# Swapping side chains in a nanobody against a Hexamitinae thioredoxin domain

The starting design is a 120-residue nanobody that lays its third binding loop, CDR3, along a thioredoxin domain-containing protein from Hexamitinae. All structures here are modelled, and every outcome is a prediction from scoring them, not a measurement.

Target: MLFLALSVQIKELHTGVELKTFLNDNEYVFLKFFMDTCGHCHHLAPRFIDLEDMSPQAKLAEFNCNTDNSVCNEYEVNGVPTLLLFKNGKQIGEYESEYRDPKPMNKWISKTISEQNKTEM

Starting nanobody: QVQLQESGGGLVQAGGSLRLSCAASGSTDGIDSMGWYRQAPGKQRELLASITSGGTKLYADSVKDRFTISRDNAKNTVYLQINSLKPEDTAVYYCNSLVLGPGDYTDIYWGQGTQVTVSS

Numbering runs sequentially along each chain rather than following an antibody scheme. In CDR3, Thr106 and Ile108 pair backbone to backbone with target Val80 and Asn78, while Leu98 rests against target Met35, Thr37 and Cys38. Binder Asp104 forms a salt bridge with target Arg47. The other loops reach target Thr37 and Gly39, and the framework meets target Asn66, Asp68 and Asn69.

Each mutant is made from, and compared with, the best design so far, called the parent sequence.

## S50N/G103D/I108L

The S50N/G103D/I108L mutant is far inferior by the score. In the parent, Ser50 touches target Thr37, the Gly103 backbone hydrogen-bonds to target His40, and Ile108 nestles among target Met35, Asn78, Gly79 and Val80. The mutant cannot be placed reliably, and no single swap can be blamed.

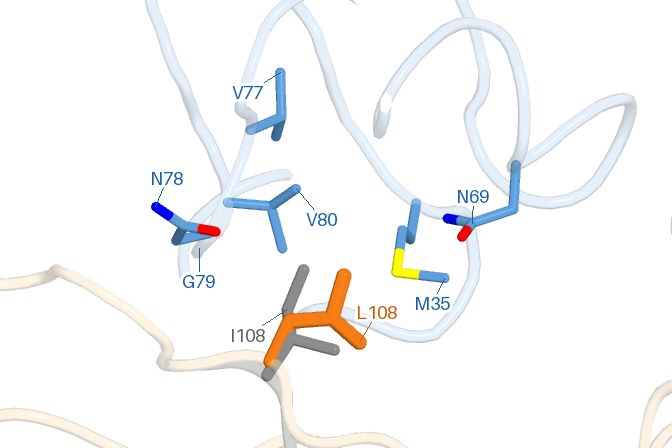
The I108L swap near target Met35, Asn78 and Val80, with the old side chain gray, the new one orange and target residues blue. Each close-up shows one of several predicted models, with close polar atoms joined by dashes; the discussion ignores those that don't recur across predictions.

## D104H

D104H is inferior by the score. Aspartate pairs with target Arg47 and bonds to the backbone of target Glu98 and Arg100, whereas histidine merely leans on target His40 and Glu98. In this background, the new packing apparently does not repay the lost polar contacts.

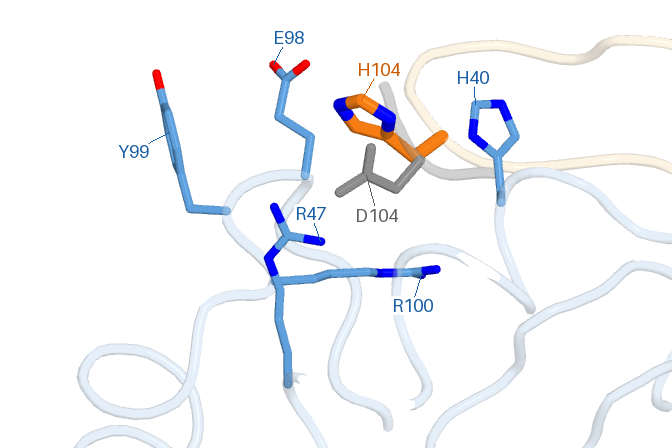
D104H with target His40, Arg47, Glu98 and Arg100.

## L100G

By the score, L100G is inferior to the parent sequence. Leu100 only grazes target His40, so direct contact explains little, and the mutant's placement is uncertain. Glycine allows more backbone motion and may loosen CDR3.

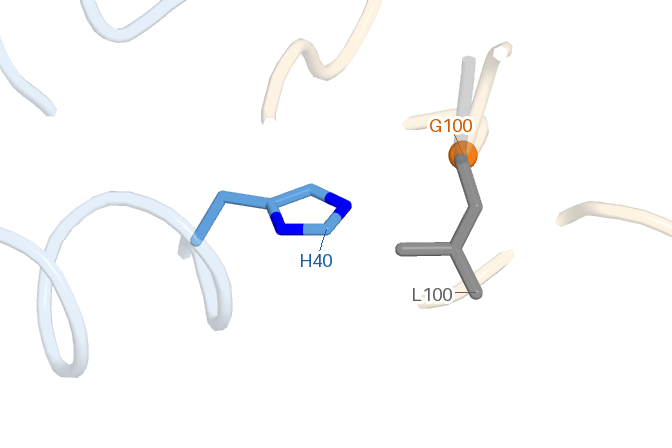
L100G beside target His40.

## I108W

I108W is inferior by a wide margin in the score. Isoleucine fits against the hydrophobic side chains of target Met35 and Val80 while its backbone bonds to target Asn78. With tryptophan, no dependable arrangement emerges, suggesting that the double ring is too large for this spot.

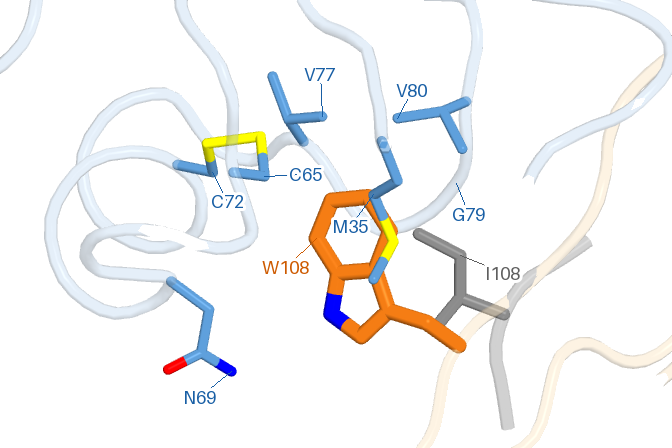
I108W among target Met35, Cys65, Asn69 and Val80.

## L98E/D107G/I108N

The score puts L98E/D107G/I108N far below its parent. Leu98 and Ile108 both cover target Met35, while Asp107 only skims the target. The mutant has no trustworthy pose, but burying a charge and an amide where hydrocarbons sat is a likely cost, since both prefer water.

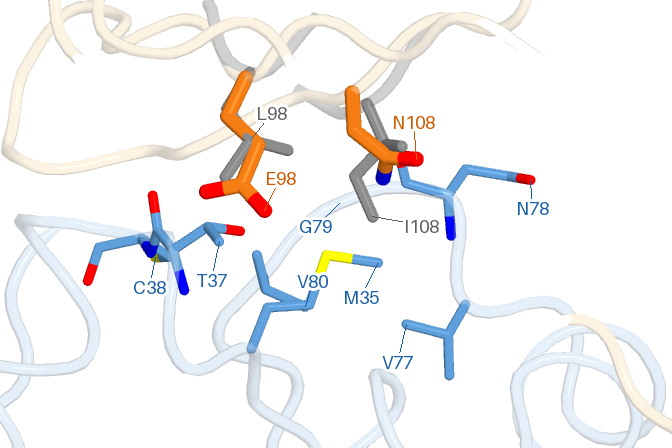
I108N and L98E laid onto the parent's pose, near target Met35, Thr37, Cys38 and Val80.

## G103K

G103K proves inferior by the score. Lysine keeps the backbone bond to target His40 and adds a salt bridge to target Glu98. Elsewhere the framework gains contacts, but binder Asp32 loses its bond to target Gly39 and binder Thr106 stops packing against target Val80. An attractive charge pair may not be worth the shifts that accompany it.

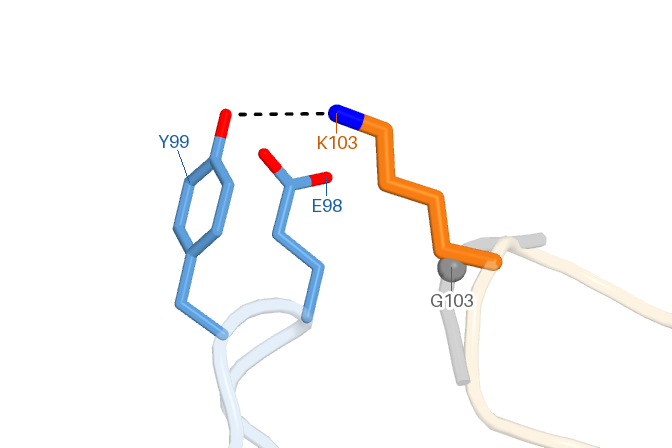
G103K with target Glu98 and Tyr99.

## G103S/Y105L/D107G

Together, G103S/Y105L/D107G are inferior by the score, leaving the starting design as the parent. Tyr105 lies against target Gly79 and hydrogen-bonds to its backbone, a bond leucine's side chain cannot make. Moving a glycine within the loop may also matter, but the mutant's position is too uncertain to say.

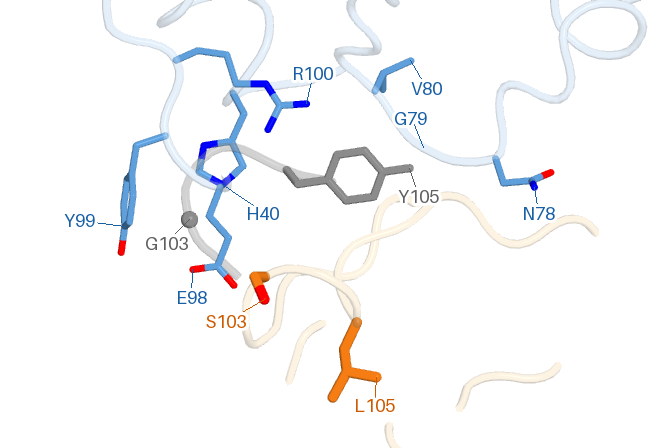
Y105L and G103S overlaid on the parent's pose, with target His40, Gly79, Val80 and Glu98.

## D104H/T106M/D107Y

D104H/T106M/D107Y is superior by the score and becomes the parent sequence. His104 gives up the salt bridge to target Arg47, but rests on target His40 and hydrogen-bonds with target Glu98 and Arg100. Met106 keeps the backbone pairing with target Val80 and also reaches His40. Tyr107, like the aspartate before it, makes little contact.

Because D104H alone is inferior, the gain seems to need at least one of its companions. One reading is that histidine and the long, flexible methionine cover target His40 together.

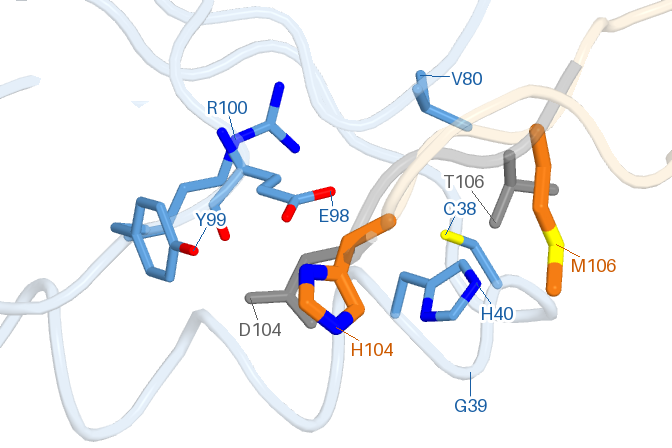
D104H and T106M with target His40, Val80, Glu98 and Arg100.

## M106W

M106W is far inferior to the new parent by the score. Tryptophan retains both the packing against target His40 and the backbone bond with target Val80, so the contacts do not explain the drop. Perhaps a rigid ring adapts to this surface less well than methionine.

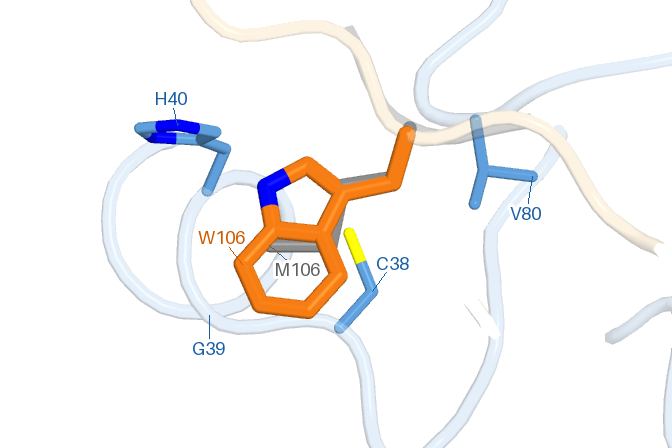
M106W near target Cys38, His40 and Val80.

## N96P

With N96P, the mutant is greatly inferior by the score. Asn96 hardly meets target Met35, yet the proline version finds no convincing placement. Proline restricts the backbone and removes its amide hydrogen, which could distort the base of CDR3.

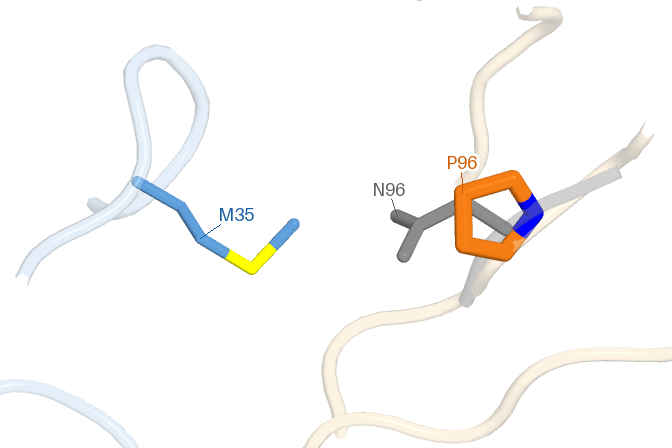
N96P beside target Met35.

## Y107F

Y107F is about level with the parent by the score, and tyrosine stays. Either ring just brushes target Asn78 and Gly79, so the hydroxyl appears to contribute little here.

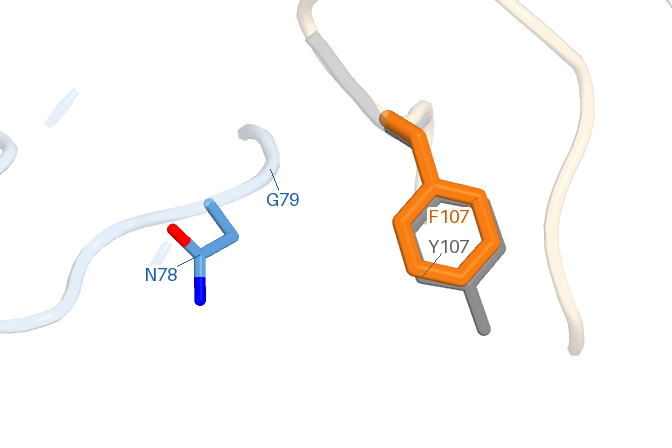
Y107F alongside target Asn78 and Gly79.

## H104D/M106L/I108N

By the score, H104D/M106L/I108N is markedly inferior. It replaces both side chains that cover target His40 and puts a polar amide where Ile108 meets target Met35 and Val80. No reliable pose separates these effects, though the result matches the other mutants that replace Ile108.

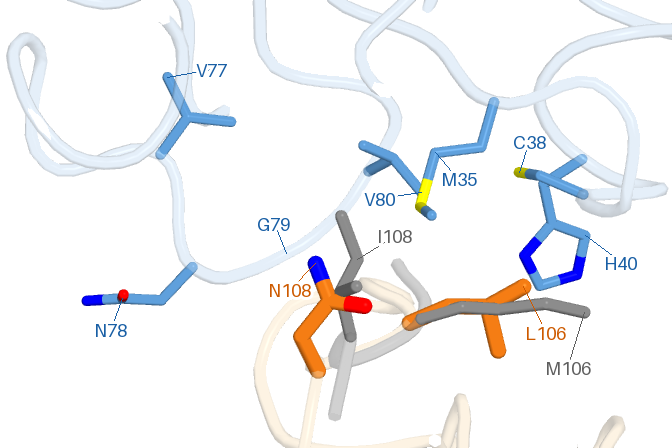
M106L and I108N with target Met35, His40, Asn78 and Val80.

## S33K/L98T/I108A

S33K/L98T/I108A comes out far inferior by the score. Ser33 has only a faint contact with target Thr37 in this parent, whereas Leu98 and Ile108 fill the space around target Met35. Shrinking both probably leaves that patch poorly covered, although the pose is unresolved and the lysine may contribute.

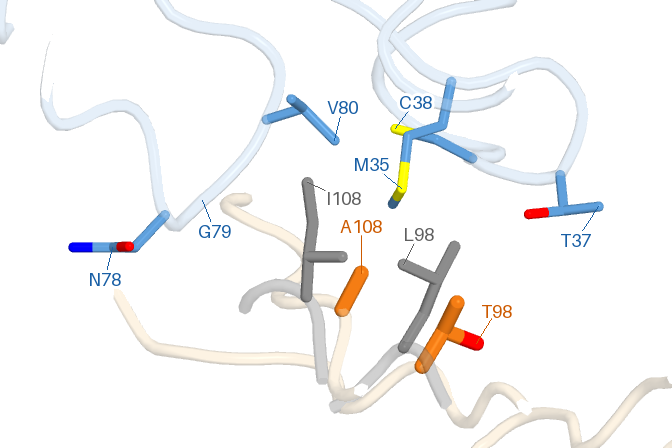
I108A and L98T near target Met35, Thr37, Cys38 and Val80.

## Y105R

The single swap Y105R is superior by the score and is carried forward. Arginine trades tyrosine's contacts with target Gly79 for packing against target Val80, a hydrogen bond to the backbone of target Pro81 and a salt bridge with target Glu94. Its long stem and charged tip plausibly suit this mixed surface well enough to outweigh the nearby positive charge of target Arg100. Binder Tyr107 also settles against target Asn78 and Gly79.

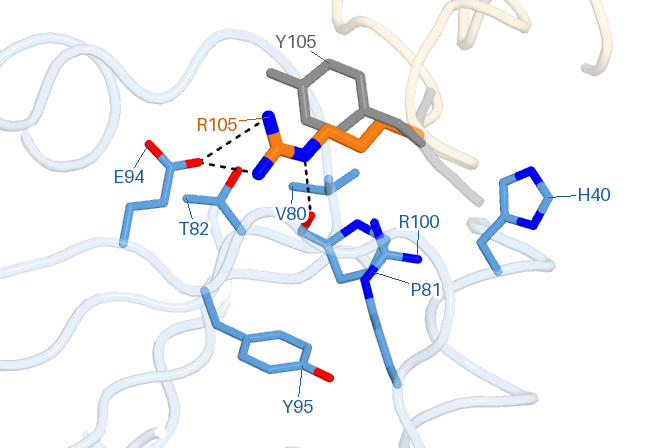
Y105R with target Val80, Pro81, Glu94 and Arg100.

## L98N/L100T/H104T

L98N/L100T/H104T is much inferior by the score. Asn98 scarcely reaches target Met35 and Thr37, where leucine sat snugly. Thr100 remains peripheral, and Thr104 still engages target His40, Glu98 and Arg100. Binder Leu47, Met106 and Trp110 also lose packing. The loss at position 98 is the likeliest cause, though it is not tested alone.

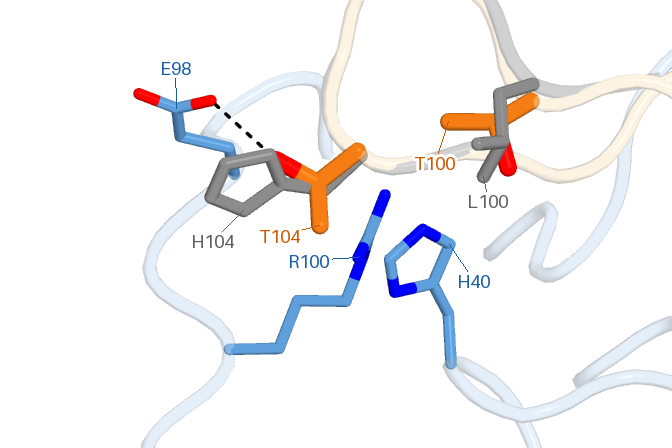
H104T and L100T with target His40, Glu98 and Arg100.

## G30L

G30L leaves the score essentially unchanged and is not kept. Neither glycine nor leucine at this CDR1 position makes lasting contact with the target, so the added hydrocarbon presumably has nothing to grip.

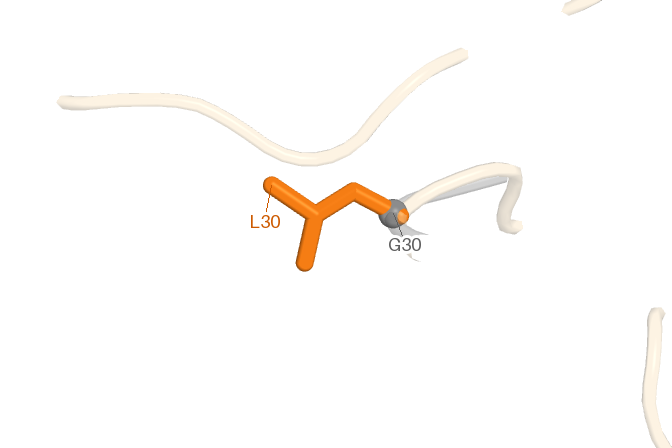
G30L, with no target residue close enough to draw.

## The resulting design: D104H/Y105R/T106M/D107Y

The best design overall carries D104H/Y105R/T106M/D107Y. It is far superior to the start by the score, and its interface is predicted with moderate confidence.

Final nanobody: QVQLQESGGGLVQAGGSLRLSCAASGSTDGIDSMGWYRQAPGKQRELLASITSGGTKLYADSVKDRFTISRDNAKNTVYLQINSLKPEDTAVYYCNSLVLGPGHRMYIYWGQGTQVTVSS

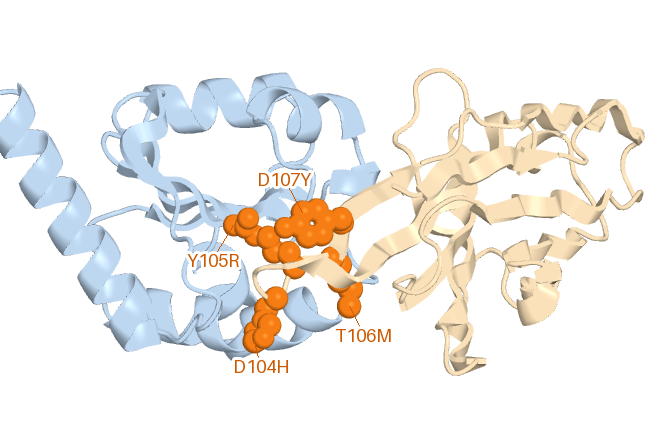
The whole final complex, with the target pale blue, the binder pale orange and the side chains that differ from the start as orange spheres.

## What this target wants

The predictions favor a CDR3 that pairs its backbone with target Asn78 and Val80 and covers the patch around target Met35 with medium-sized hydrophobic side chains. Leu98 and Ile108 supply that cover. Every mutant altering either is far inferior, although only I108W tests one alone. Framework Tyr37, Leu47 and Trp110 extend the interface over target Asn66, Thr37 and Asn69.

At binder position 105, the predictions favor arginine, which reaches target Glu94 and the Pro81 backbone. His104, Met106 and Tyr107 are favored as a set, with the first two against target His40. Phenylalanine serves about equally at 107 when tried before Y105R.

They argue against tryptophan at binder positions 106 and 108, proline at 96, glycine at 100 and lysine at 103, and probably against small or polar side chains at 98 and 108.